Designing a minibinder for a strand edge on dynein axonemal assembly factor 1

The edge of a β-strand poses a mixed chemical problem: its backbone needs hydrogen-bond partners to replace water, while the side chains around it range from greasy to charged. Here a 67-residue minibinder meets such a site on the dynein axonemal assembly factor 1 homolog from Protostomia. Structures and outcomes are computed rather than measured, with each mutation's effect inferred from how a model rates the interface.

Target sequence: MVRESAEESSFGPKKMTKKSIVDSCKKNKLYITPHLNDILYLHYSGYNAIESLEEYVGLKCLWLECNAISAISGLDNQSQLKCLYLQNNLITKIENLDSCKQLDTLNLSHNYINKIENCGNGKHFM

Starting binder: MSRRLKANFSFTLKDLDLDEEEAIELLAEEIRKVIKGRKLRIVSKEVRKFRRDGREFYEVVLEFEDE

In silico complex, binder last:
């Protein structure tokens, strides 16, 4: 497990940065040039938020499972996304997928979905 | 020709006045609302129950078809 701040091998939430994404791309034999990547493996990394994906406009598949992500966000430029794997995170609400009109697969298993907007004011909580 | 969306999610029912079926229907509507520009019809629903840390959870797989 790698910390983005380059401190000793401590554990804890990790910030998703352009550098940490490029490091993953190098590890997984992907492209350093963001828009060339149609898949990213950002799973099992301790990320607490989805960030720094603005230039990855060609993504079709995004593996984000087994992090500490608490909200679905940061996907506004992923209009070609077909598969989004977010299982085993800390997500509480299904939201912010307006740009992902090509989705074929959305995995939110093993999260904490407890906000249902159908009541109009979020009063159905678990 | 018809596109599909497969959505997996988990939830727990605590002090809700909702049963399993009602919660699933509301979550399906949330998916329809957040994925704008697609008219999604439910064509398949699978539900499993499991317990973790003394709490009852529901694992749901919904399959939608674009109209």

At the outset, the binder's first strand pairs with the target backbone from Asp104 to Ser109, and its helix lies against target Ile94 and Ile116. Throughout, residues numbered above 67 are the target's and the rest are the binder's. Each design is made from, and compared with, the best so far, called the parent sequence.

Val34→Met/Arg38→Leu scores far below the parent sequence. On the helix, methionine keeps valine's contacts with target Ile94 and Glu95 but loses Leu97 and the backbone bond to Asp98. In the following loop, leucine gives up arginine's hydrogen bonds to the Lys101 and Leu103 backbone. Either loss could be responsible.

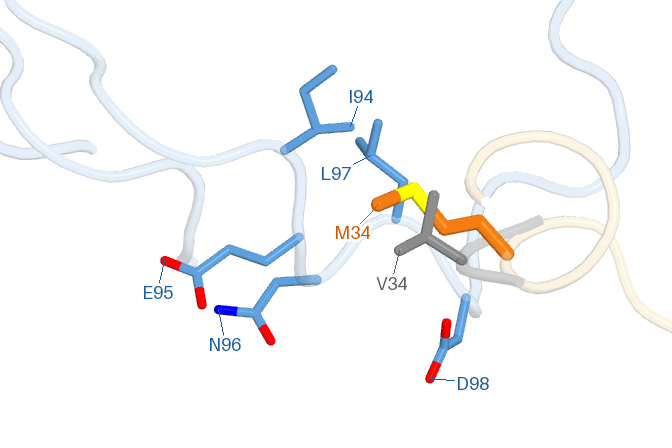
Val34→Met beside target Ile94, Glu95, Leu97 and Asp98, with the old side chain gray, the new one orange and target residues blue. In every panel, a dashed line is a polar contact in that particular model; some don't hold up in repeat predictions, and the text doesn't count them.

With Gly37→Ser, computed binding goes down. This loop position gains a contact with target Lys101, but the hydrogen bonds from binder Glu30 to Glu117 and Glu59 to Ser109 disappear. The loop may need glycine's backbone freedom.

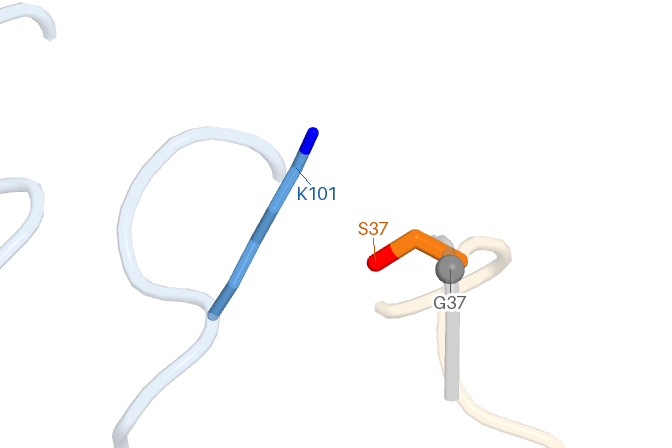
Gly37→Ser next to target Lys101.

Leu27→Ala is much less likely to bind, by the model. Leucine extends from the helix onto target Ile116, which alanine hardly reaches, and binder Val34 loses its backbone bond to Asp98. That hydrophobic bulk probably helps seat the helix.

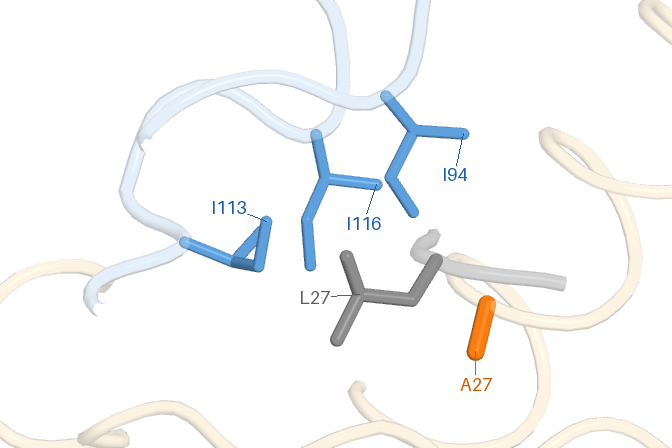
Leu27→Ala with target Ile94, Ile113 and Ile116.

For Asn8→Thr/Ser10→Leu/Phe11→Met/Thr12→Val, computed binding falls sharply. All four lie in the first strand, where Asn8 pairs with target Leu106, Leu108 and Ser109, and Ser10 bonds to the His110 backbone. Leucine lacks serine's hydroxyl, but the model cannot place this binder reliably, so the cause stays open.

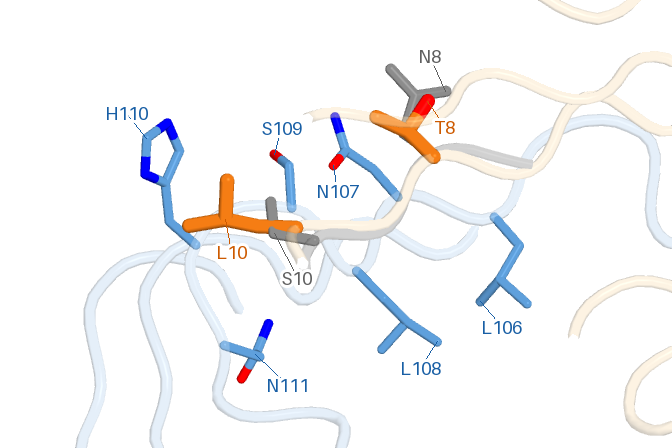
Asn8→Thr/Ser10→Leu along target Leu106 through Asn111.

Phe9→Arg/Leu18→Phe/Ile35→Leu/Glu59→Lys scores far lower than the parent sequence, with no dependable binding geometry. Arginine puts a charge where Phe9 rests on target Leu108, and lysine replaces the third-strand glutamate that bonds to Ser109. Both are plausible costs, although the two loop mutations, at positions with little or no target contact, may also contribute.

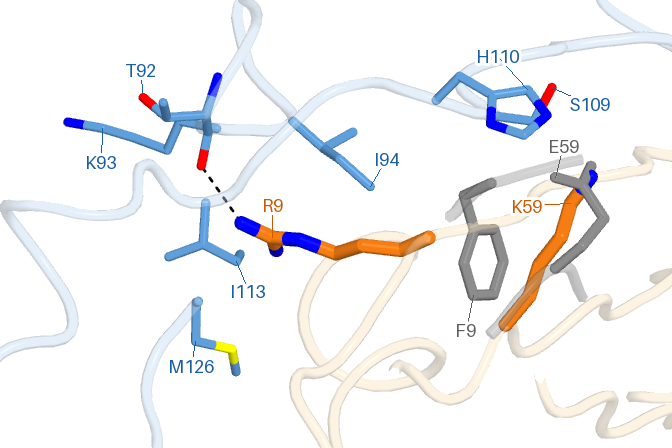
Phe9→Arg/Glu59→Lys with target Ile94, Ser109, His110 and Ile113.

Leu5→Ile/Lys6→Asp sends computed binding steeply down and leaves the binder's placement uncertain. In the parent sequence, Leu5 lies across target Leu103, Asp104 and Thr105, while Lys6 pairs its backbone with Asp104 and Leu106. An aspartate there might repel Asp104, and isoleucine's branching might fit less well.

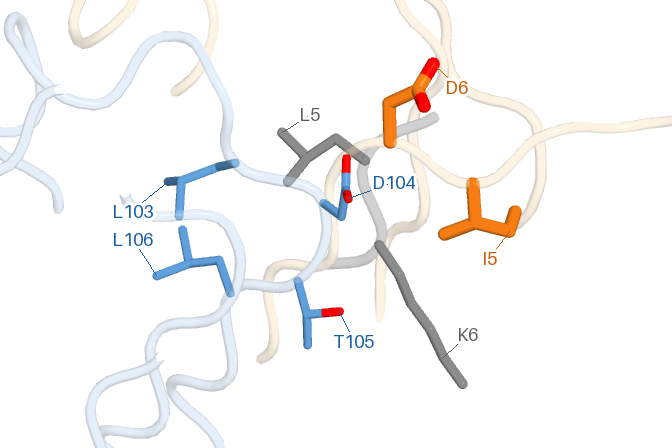
Leu5→Ile/Lys6→Asp, laid onto the earlier design's pose, beside target Leu103 through Leu106.

Arg3→His/Ala7→Gln makes binding far less likely in the model. Near the binder's N terminus, histidine keeps neither arginine's salt bridge to target Asp104 nor its bonds to the Lys101 and Gln102 backbone. Gln7 meets Asp104 from the first strand, but the binder shifts and Lys6 no longer pairs with that residue.

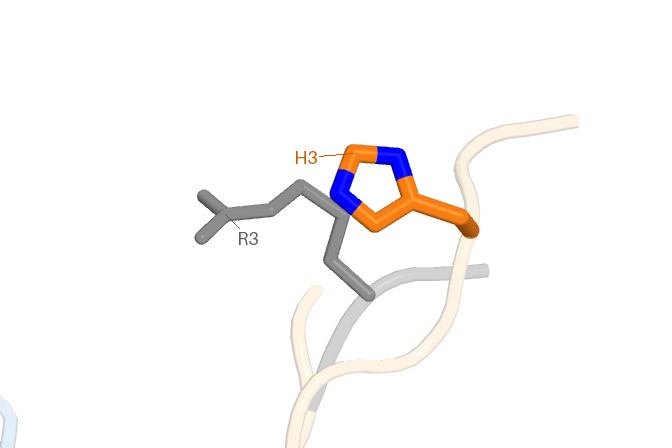
Arg3→His, with the old binder laid onto the new pose and no target residue near enough to draw.

Glu29→Ala scores below the parent sequence. Neither side chain at this helix position touches the target steadily, and binder Phe9 gains a contact with Ile94, so the contacts do not explain the decline.

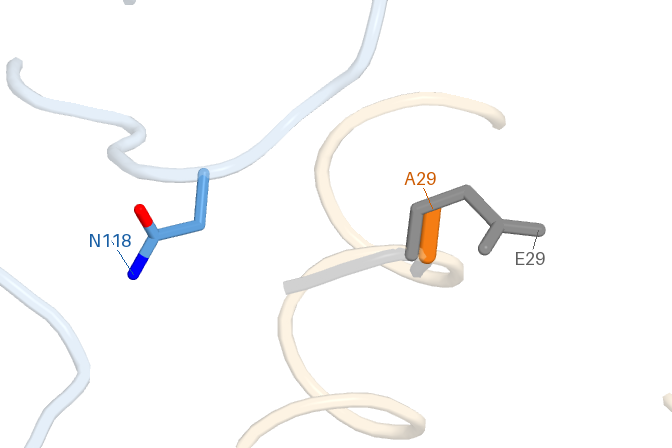
Glu29→Ala with target Asn118.

With Thr12→Ala, computed binding goes up, and this becomes the parent sequence. Neither residue at this first-strand position holds a target contact, so the benefit is presumably indirect. Binder Leu26, Arg52 and Phe57 now reach target Cys119, His110 and Tyr112 respectively, although Asn8 loses its bond to Ser109 and Phe9 loosens from Leu108.

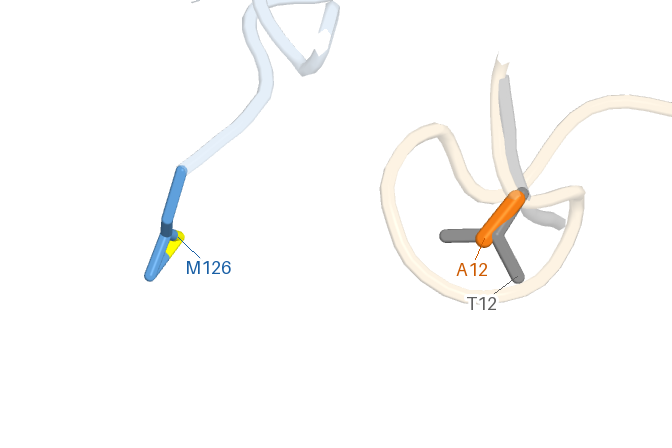
Thr12→Ala with target Met126.

Asp17→Leu/Ala23→Ile scores far below the new parent sequence. Neither Leu17 in the loop nor Ile23 in the helix finds a steady partner, whereas Ala23 grazes target Ile116. Binder Leu16 comes off Asn114 and Ile116, and Leu26 off Cys119, suggesting that the mutations disturb their neighbors.

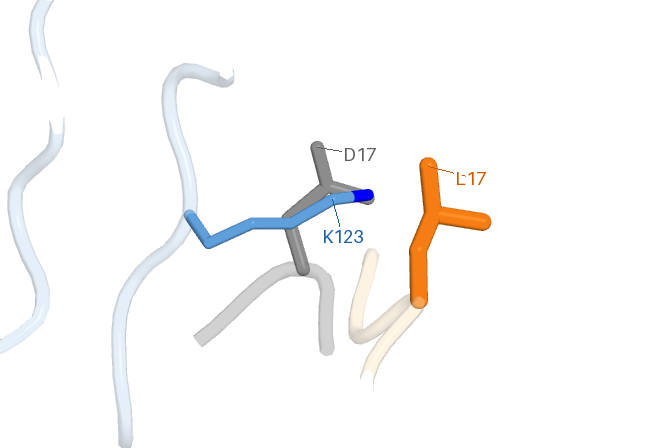
Asp17→Leu near target Lys123, with the old binder laid onto the new pose.

Phe9→Ile/Phe11→Leu/Val34→Ala/Phe50→Tyr is more likely to bind, by the model, and all four mutations are carried forward. Where the first-strand phenylalanines only brush the target, Ile9 and Leu11 both engage Ile113, and Ile9 also meets Ile94. Binder Ala12 now pairs with the Ile113 backbone. Ala34 retains valine's contacts and adds a backbone bond to Leu97, while Tyr50 stays against His110 from the second strand. Smaller side chains may let the backbones approach more closely, though no mutation can be credited alone.

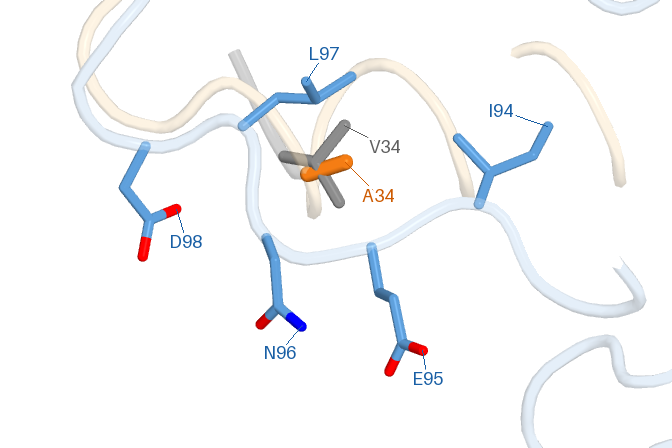
Val34→Ala beside target Ile94, Glu95, Leu97 and Asp98.

Arg4→Glu/Ser10→Asp/Phe57→Met/Glu59→Asp lowers computed binding. Position 4 remains peripheral, and Asp10 still hydrogen-bonds to target His110. The clearer losses are on the third strand, where Met57 gives up the aromatic contact with Tyr112 and the shorter Asp59 no longer reaches Ser109.

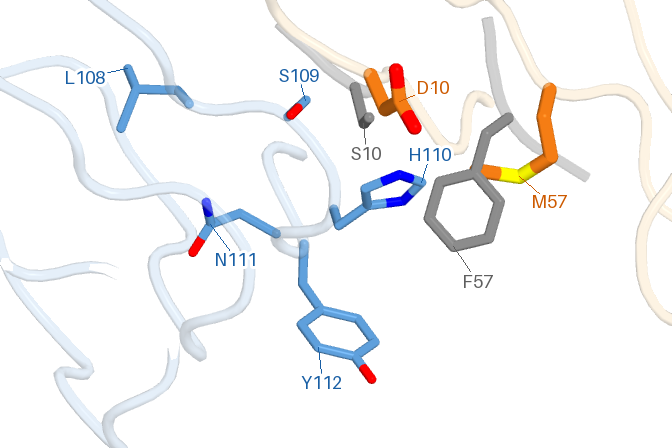
Ser10→Asp/Phe57→Met with target Ser109, His110 and Tyr112.

Glu30→Ala/Glu59→Leu scores above the parent sequence and replaces it. Ala30 keeps the helix on target Ile94, giving up Ile116 and a bond to the Glu117 backbone but removing a negative charge near that glutamate. Leu59 trades a hydrogen bond to Ser109 for packing against it, and binder Ser10 gains a backbone bond to Leu108. Either mutation could supply the gain.

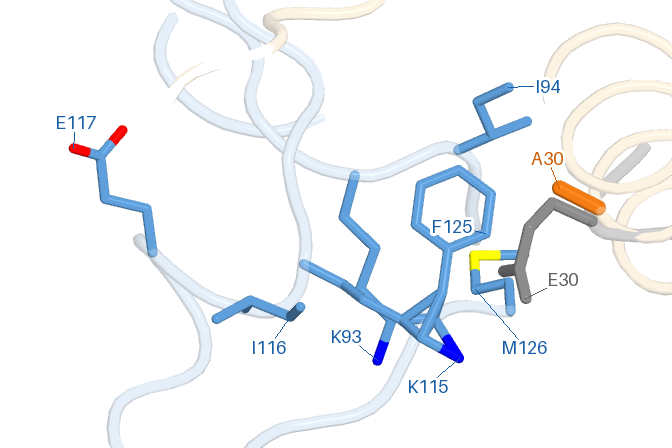
Glu30→Ala among target Ile94, Ile116 and Glu117.

Arg3→Trp/Asp53→Ile is less likely to bind, according to the model. Tryptophan exchanges arginine's bond to the target Lys101 backbone for bonding and packing at Leu103, while binder Arg38 loses its own bond to Leu103, perhaps through competition. Loop residue 53 also loses its faint contact with Tyr112.

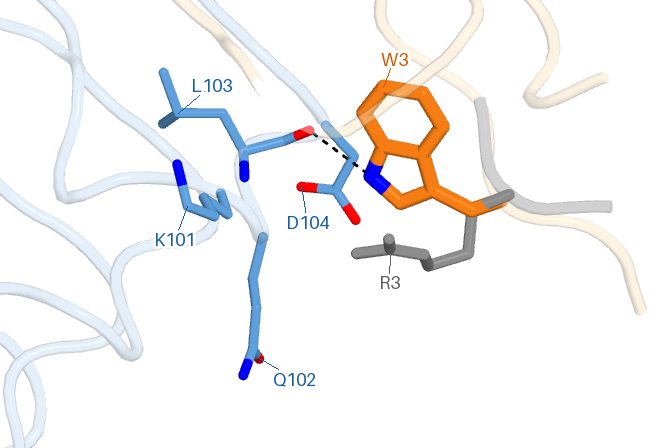
Arg3→Trp beside target Lys101 through Asp104.

With Leu5→Lys/Ile9→Trp/Ala30→Met/Arg55→Phe, computed binding drops a long way and no trustworthy arrangement emerges. The replaced residues all touch the target, at Leu103 through Thr105, Leu108, Ile94 and Tyr112 respectively. Tryptophan may crowd the paired strands and lysine may bury a charge, but the effects cannot be separated.

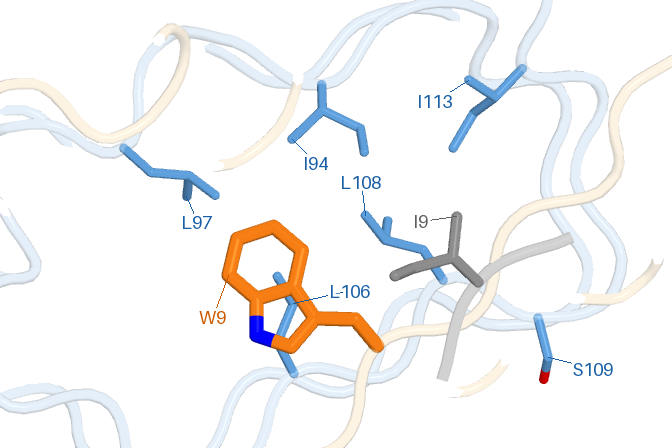
Ile9→Trp, laid onto the earlier design's pose, among target Ile94, Leu106, Leu108 and Ile113.

Leu5→Phe/Leu59→Asp scores lower than the parent sequence. Phenylalanine adds target Leu106 to leucine's contacts, but Asp59 leaves Ser109, binder Tyr50 comes off His110, and Ser10 loses its pairing with Leu108. Extra packing at one end of the strand apparently fails to offset losses at the other.

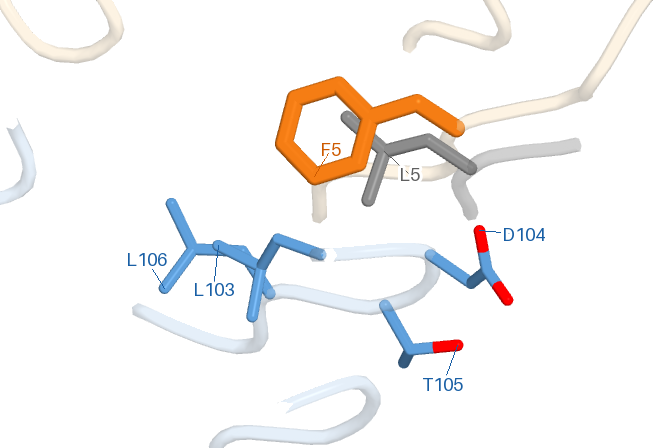
Leu5→Phe against target Leu103 through Leu106.

Lys14→Glu/Ala30→Glu leaves computed binding essentially unchanged, and the parent sequence stays. Loop position 14 loses only a glancing contact with target Asn114, while the restored Glu30 regains Ile116 and the Glu117 backbone. This hints that Leu59 drove the earlier gain, although Glu14 clouds the comparison.

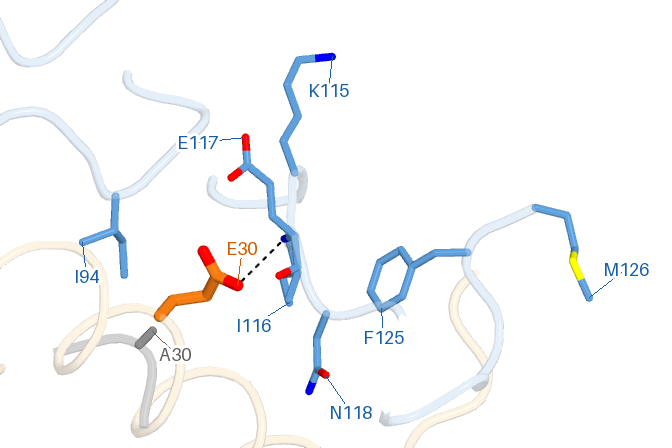
Ala30→Glu with target Ile94, Ile116 and Glu117.

For Ala7→Val/Lys36→Arg, computed binding goes down. Arg36 preserves the loop's backbone bond to target Lys101, and Val7 makes fuller contact with Leu106. However, binder Ile9 loses its packing and Ser10 its backbone bond at Leu108, so the added bulk may lever the strand away.

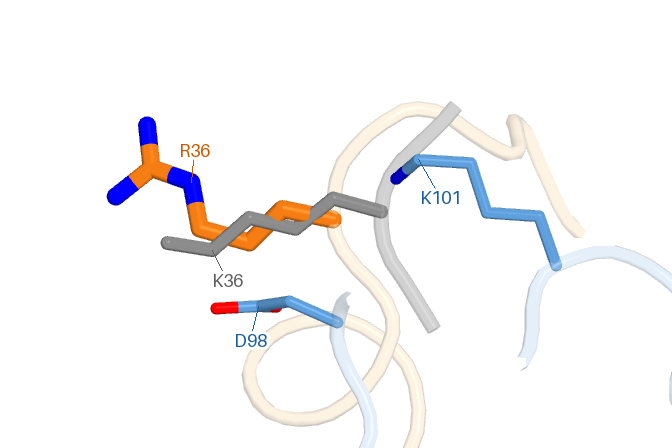
Lys36→Arg near target Asp98 and Lys101.

The best design overall carries Phe9→Ile/Phe11→Leu/Thr12→Ala/Glu30→Ala/Val34→Ala/Phe50→Tyr/Glu59→Leu. It scores far above the starting binder, and its interface is confidently predicted.

Final sequence: MSRRLKANISLALKDLDLDEEEAIELLAEAIRKAIKGRKLRIVSKEVRKYRRDGREFYLVVLEFEDE

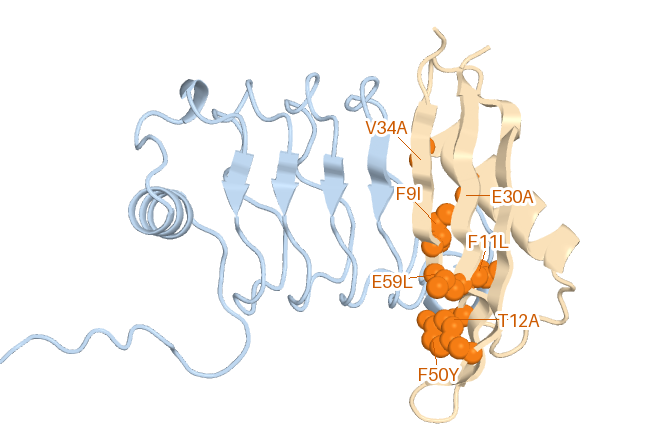
The whole final complex, with the target pale blue, the binder pale orange and side chains that differ from the start as orange spheres.

The predictions favor a binder whose first strand pairs with the target through the backbone of residues 6, 8, 10 and 12, from Asp104 to Ile113. Moderate aliphatic side chains suit binder positions 5, 9 and 11, with alanine at 7 and 12. On the helix, they favor leucine's bulk at 27, accommodate a small residue at 34 and appear to accept alanine or glutamate at 30. Glu29 and Gly37 are worth keeping despite lacking steady contacts.

Around this core, the favored design uses Arg3 and Arg38 to hydrogen-bond to the target backbone near Lys101, aromatics at 50 and 57 against His110 and Tyr112, and leucine at 59 against Ser109. The predictions argue against charge or great bulk at 5 and 9, aspartate at 6 or 59, and replacing those two arginines, though each of these warnings rests on mutations made in combination.